# Minibinder substitutions against phosphopantetheine adenylyltransferase

Target, phosphopantetheine adenylyltransferase from Arthrobacter sp.: MRRAVCPGSFDPIHNGHLEVIARAAGLFDEVIVAVSTNYAKKYRFPLEERIDMARETLASLRGIVVEPVGEGLLAEYCRQRGVSAIVKGLRSSSDFDYELPMATMNRQLSGVETVFLPTEGHYLHLSSTLIKEVFTLGGNVSDYVPRSVLKRLLAGESS

Starting binder: MEIRYEQIDEGDGNYRLRAFVEDDDGEEVLILEFIIYIEDNGRVAVEVYDFSDDDWTPEEQAIYLEAYMELFSEYLEIKEAQ

Structure prediction before any mutation:
Amino acid sequence: MRRAVCPGSFDPIHNGHLEVIARAAGLFDEVIVAVSTNYAKKYRFPLEERIDMARETLASLRGIVVEPVGEGLLAEYCRQRGVSAIVKGLRSSSDFDYELPMATMNRQLSGVETVFLPTEGHYLHLSSTLIKEVFTLGGNVSDYVPRSVLKRLLAGESS
Amino acid sequence: MEIRYEQIDEGDGNYRLRAFVEDDDGEEVLILEFIIYIEDNGRVAVEVYDFSDDDWTPEEQAIYLEAYMELFSEYLEIKEAQ
């Protein structure tokens, strides 16, 4: 079995993530969507909601598992689960300048390969942070997020 | 943002390598840790505790990469010395 992991905070998952995860699911037998928490960062959505949004969004795809990964434990998680590759989307040349040396060092430290998939053109500008900013300013994000995400963004407006 | 490094010799070939930064509240936050140990067969092993986030700004990514490169270099030195 060839297993991949797509790691991220997914706060929230967006259509750029979905596109990359769906393509990874076509290349591997199983794709683990590993939802992480970094305590150095403040999240819009609690971990359980981020997992729920991802599971709802990805429910129609075969071979997807959405799981939490403890703080700082992605490499150990990959070892324990027998992961063949970490799969990441690339949006820009600056992403690559960061991700290449990280992937190289991680392979030497943990033995896990990293596979990069170029992000589809109309999602190149997309990030969870940008989506949250646009939404807070009253902008329409419905073209960039799954319905499960939009519902939760709208529900949070009451406060 | 300044990175503070720590190397802790735990004895018997075991080390902890750490990198810290200050958050917006001035509190020190661990952003990267390597735990180095000797396996039963005598090989040097490492566990990497990576606190990175895929939604970081380019500035945050640069700081994290600098920390990772430093700890990686320290790990190689320790590994060669074993």

Nothing here is measured: all structures and effects on binding are a model's predictions.

## V46W and Y64M

How does this variant stack up against the starting design, the first incumbent?

Prediction: Far behind it. Originally, binder Val46 rests against target Leu109, and binder Tyr64 against target Tyr98 and Met102. The variant has no reliable pose, so crowding by tryptophan or loss of the aromatic ring are only possible explanations.

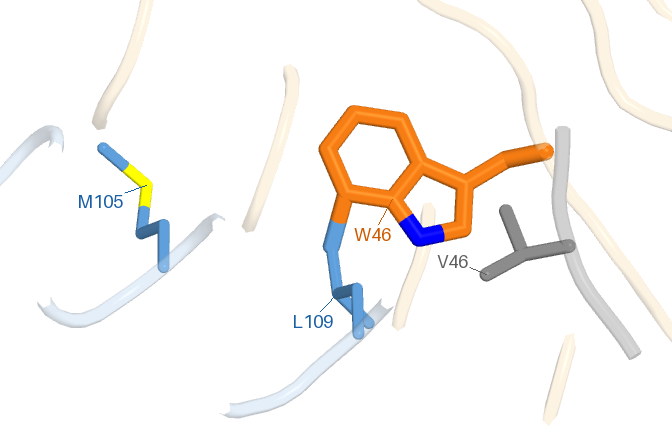
V46W beside target Met105 and Leu109, with the old side chain gray, the new one orange and target residues blue. Dashes in these pictures mark polar contacts in a single prediction; some don't hold up in repeat predictions, and the text doesn't count them.

## Y49L, F51K and Y68K

Gain, loss or wash?

Prediction: A large loss. The incumbent's Tyr49 and Phe51 cover the target loop around Gly72, while its Tyr68 lies on target Met102, Met105 and Leu109. No dependable pose emerges. Lysine plausibly suits that greasy patch poorly, but all three rings disappear together.

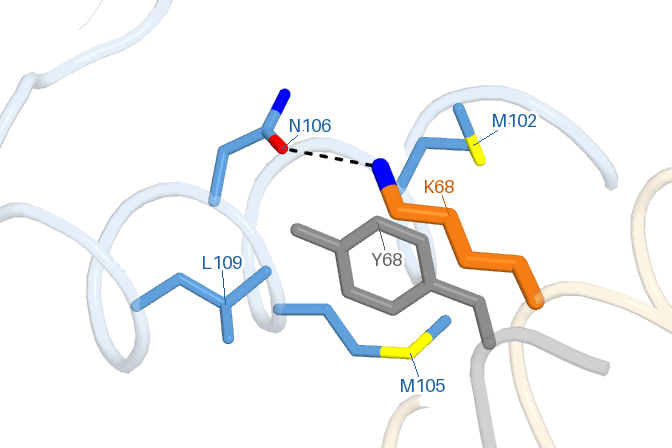
Y68K near target Met102, Met105, Asn106 and Leu109.

## F51Y and D53L

Is this loop variant an improvement or a regression?

Prediction: A large regression. Binder Asp53 hydrogen-bonds to target Ser9 and Tyr43 and pairs with Lys41; leucine can do neither. The binder shifts, bringing its Leu53 to target Tyr98 and moving position 51 from target Asn38, Glu71 and Gly72 to Leu74.

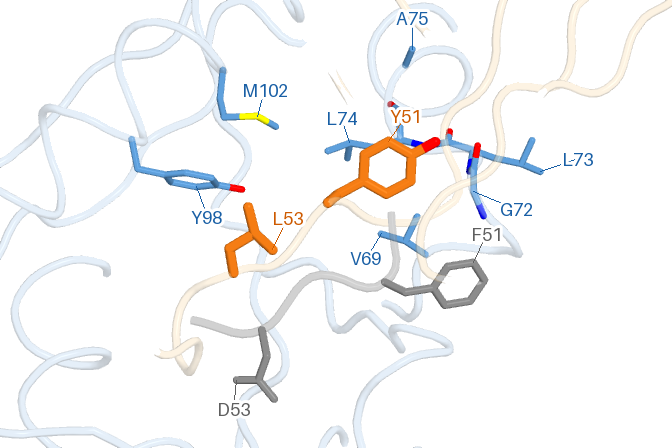
F51Y and D53L, with the old binder overlaid on the new pose, near target Gly72, Leu74 and Tyr98.

## E47D, W56F and E74Q

Where does this variant land relative to the incumbent?

Prediction: Above it, becoming the new incumbent. On the binder's fourth strand, the shorter Asp47 remains near the like-charged target Glu76 but adds a salt bridge to Arg79. Binder position 56 trades a graze of target Asn38 for one of Tyr98, and position 74 makes no lasting contact. The bridge may help, though its effect is not isolated.

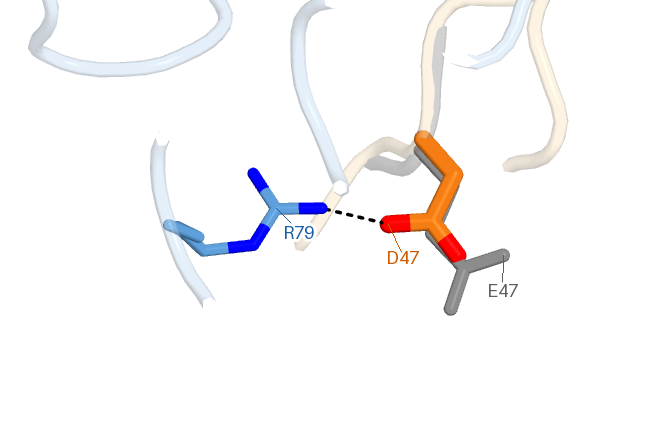
E47D beside target Arg79.

## L32A and M69E

How does this pair compare with the incumbent?

Prediction: Ahead of it, so both substitutions carry forward. Binder position 32 has no persistent target contact, and helical Glu69 touches target Met105 as methionine did. Elsewhere, binder Tyr68 gains a hydrogen bond to target Asn106 and binder Asp55 reaches target Ser128, while the Arg79 bridge disappears. Any benefit seems indirect.

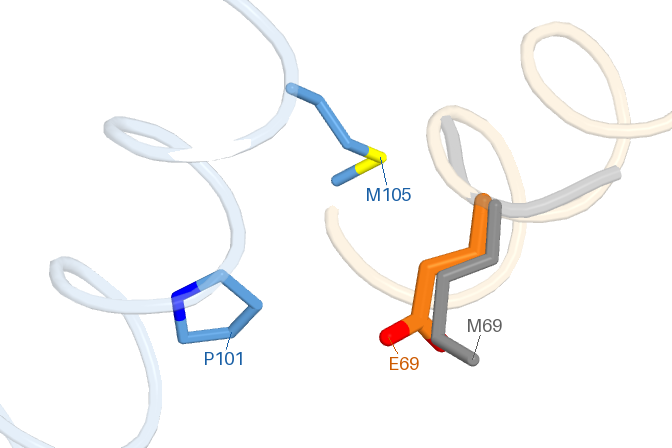
M69E beside target Pro101 and Met105.

## F34L and D54P

Is this a gain, a loss or a wash?

Prediction: A loss. Binder Leu34 keeps phenylalanine's contact with target Leu109. In the binder loop, Pro54 settles against target Gly8 and His17 and bonds to Arg91 through its backbone, but forfeits aspartate's hydrogen bonds to His17 and the Ser9 backbone. This pocket probably prefers a hydrogen-bond acceptor.

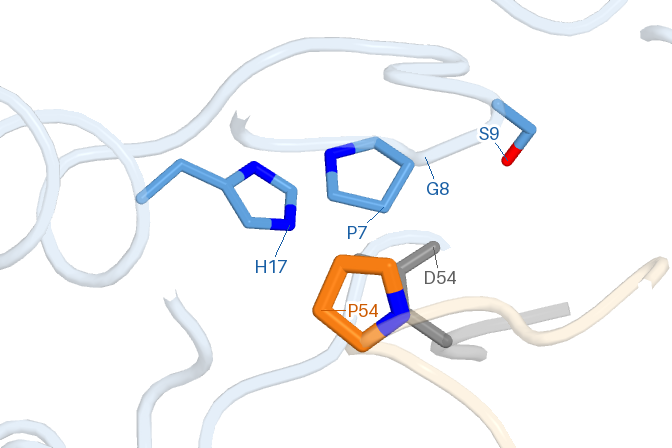
D54P among target Pro7, Gly8, Ser9 and His17.

## Y49F, Y68Q and F72D

Does this variant improve on the incumbent or regress?

Prediction: It regresses sharply. Binder Phe49 preserves tyrosine's contacts with target Gly72 and Leu73. On the binder helix, however, Gln68 loses target Asn106 and Leu109, and Asp72 loses target Gln108 and Leu109. Smaller polar side chains likely leave this hydrophobic surface poorly covered.

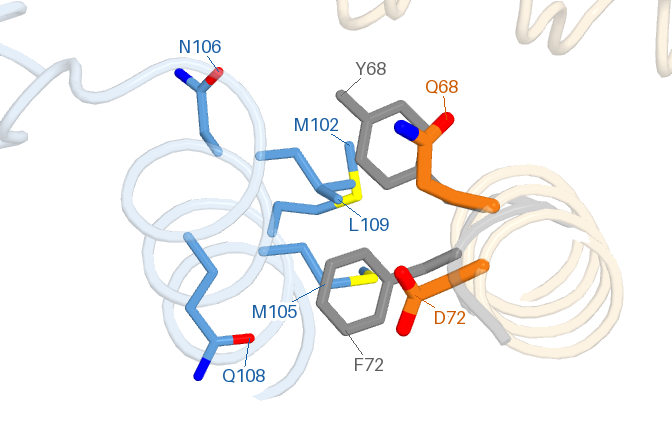
Y68Q and F72D facing target Met102, Met105, Asn106, Gln108 and Leu109.

## F34E and F51Y

Where do these substitutions place the design?

Prediction: Below the incumbent. Binder Glu34 still meets target Leu109, but sets a charge against a nonpolar side chain. Binder Tyr51 retains the backbone bond to target Asn38 and contact with Glu71, yet no longer nestles against Asn38 or Gly72. Either change could be responsible.

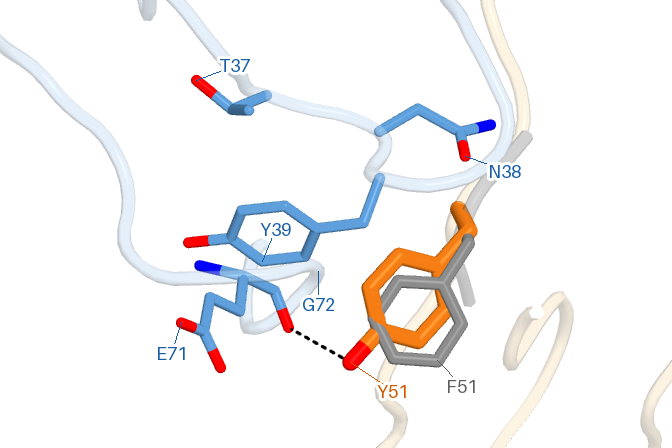
F51Y near target Asn38, Tyr39, Glu71 and Gly72.

## E10L

How does E10L stack up against the incumbent?

Prediction: Roughly level, and it is not kept. On the binder's first strand, neither glutamate nor leucine maintains contact with the target, which probably explains the indifference.

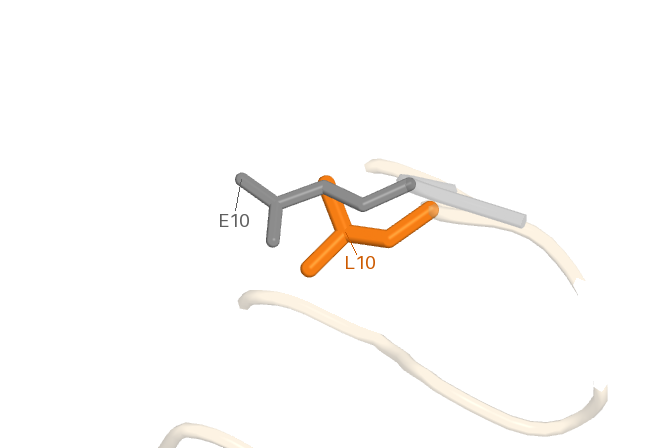
E10L, with no target residue close enough to draw.

## D50N and Y68I

Gain, loss or wash for this pair?

Prediction: A heavy loss. Binder Ile68 keeps target Met102 and Met105 but, lacking tyrosine's reach and hydroxyl, loses Asn106 and Leu109. The binder repositions, and its residue 50 exchanges a backbone bond with target Gly72 for contacts with Ser36 and Tyr39. Hydrophobicity alone may be insufficient at 68.

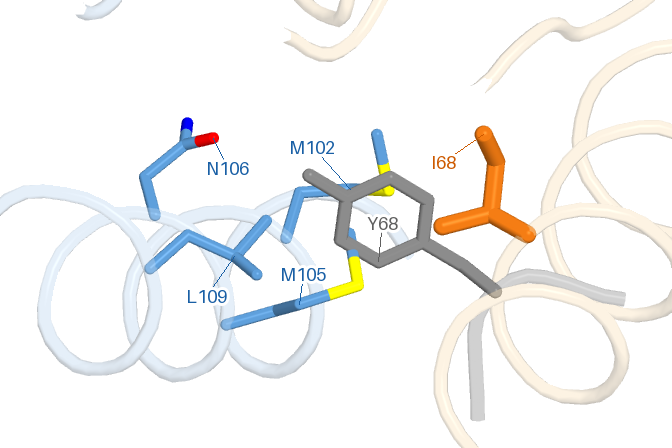
Y68I facing target Met102, Met105, Asn106 and Leu109.

## D47R, V48Y and L65T

Is this combination an improvement or a regression?

Prediction: A severe regression. Binder Arg47 removes the like-charge pairing with target Glu76 but only brushes it. Binder Tyr48 extends beyond target Leu109 to Ala75 and hydrogen-bonds to Asn106, while binder Tyr68 loses Asn106 and Leu109, suggesting the rings compete. Binder Thr65 keeps target Pro101 but gives up leucine's contacts with Tyr98 and Met102.

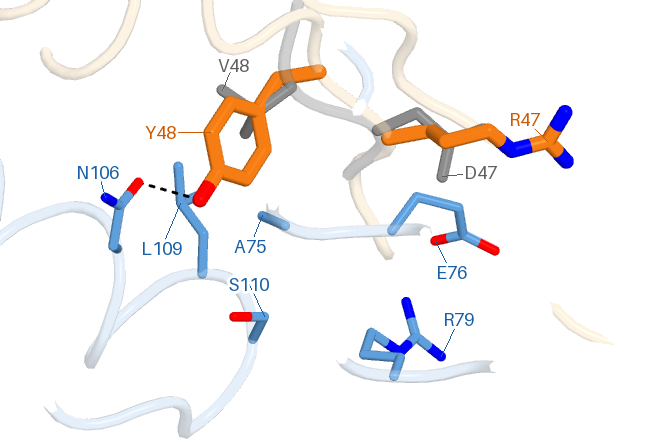
V48Y and D47R near target Ala75, Glu76, Arg79, Asn106 and Leu109.

## F51M and L65I

Where does this variant land?

Prediction: Far below the incumbent. Binder Met51 keeps the backbone bond to target Asn38 but loses the ring's packing against Asn38, Glu71 and Gly72. Binder Ile65 touches target Tyr98, Pro101 and Met102 just as leucine does. The missing ring is the visible suspect, although isoleucine's branching may also suit the helix less well.

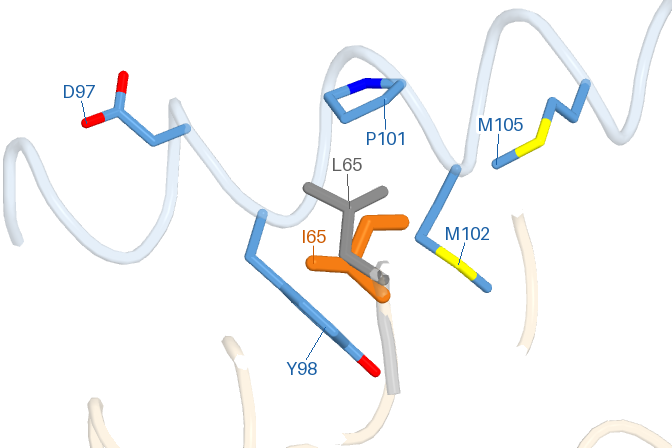
L65I against target Tyr98, Pro101 and Met102.

## V48A

How does V48A fare against the incumbent?

Prediction: It comes out ahead and is adopted. Alanine on the binder's fourth strand still reaches target Leu109. The following binder loop gains hydrogen bonds from Asp50, Ser52 and Asp53 to target Asn106, Tyr98 and Tyr43, respectively, while losing its Gly72 backbone bond and Lys41 salt bridge. Less bulk may let the loop seat better.

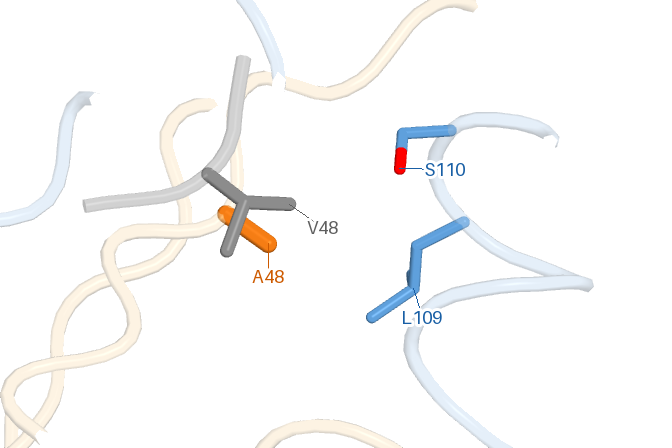
V48A beside target Leu109 and Ser110.

## D54N and Y68L

Do these amount to a gain, a loss or a wash?

Prediction: A large loss. The incumbent's Asp54 hydrogen-bonds to target Ser9, His17 and Arg91, and its Tyr68 to target Asn106. Asparagine removes the charge, and leucine the ring and hydroxyl. Without a trustworthy pose, the contacts cannot show which matters more.

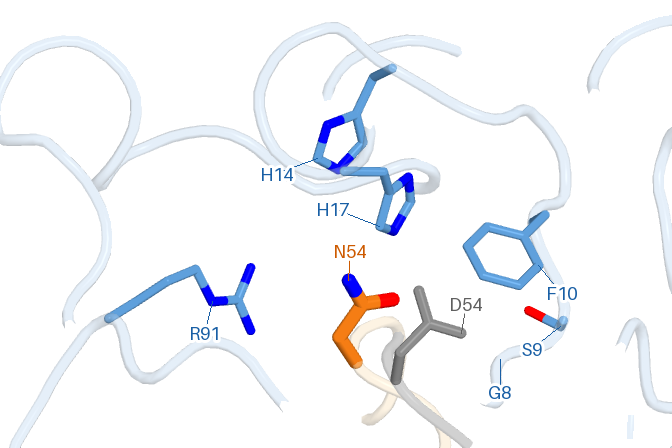
D54N near target Gly8, Ser9, His17 and Arg91.

## Q61K

Is Q61K an improvement or a regression?

Prediction: A regression. On the binder helix, Gln61 hydrogen-bonds to target Ser94 and Asp95. Lysine preserves contact with target Tyr98 but loses those bonds and brings positive charge near Arg91. Both effects plausibly contribute.

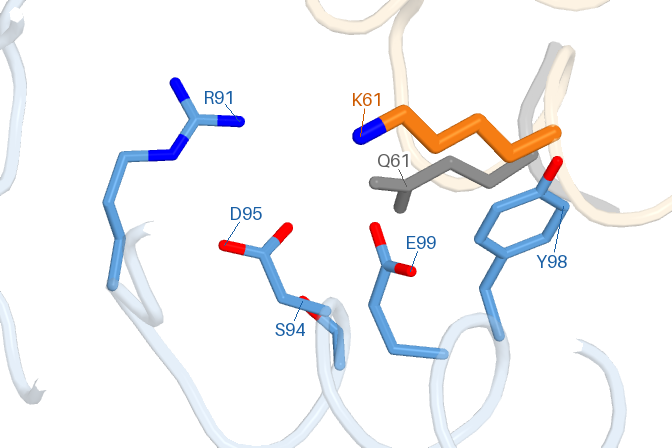
Q61K near target Arg91, Ser94, Asp95 and Tyr98.

## What this target wants

The best design carries L32A, E47D, V48A, W56F, M69E and E74Q. It is predicted to bind far better than the start, with a confidently modelled interface.

Final binder: MEIRYEQIDEGDGNYRLRAFVEDDDGEEVLIAEFIIYIEDNGRVAVDAYDFSDDDFTPEEQAIYLEAYEELFSQYLEIKEAQ

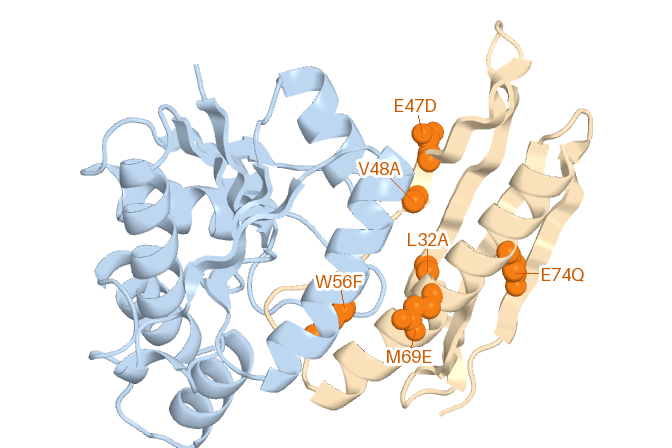
The final complex, target pale blue and binder pale orange, with side chains that differ from the start as orange spheres.

The predictions favor broad hydrophobic coverage of the target helix from Tyr98 to Leu109, supplied by binder Leu65, Tyr68 and Phe72 and flanked by Phe34 and Val46. Tyr68 also offers a hydroxyl to target Asn106. Every variant replacing it fares far worse, though each carries other substitutions too.

At the target loop around Gly72, the predictions favor aromatic residues at binder positions 49 and 51, particularly Phe51. Binder Asp53, Asp54 and Asp55 supply hydrogen bonds to the polar pocket around target Ser9, His17, Tyr43 and Thr129.

Single substitutions give the clearest evidence: small alanine is favored over valine at binder position 48, and neutral glutamine over lysine at 61. The predictions argue against crowding position 48, placing positive charge near target Arg91, putting charges on the central hydrophobic patch, or stripping the binder loop of its aspartates.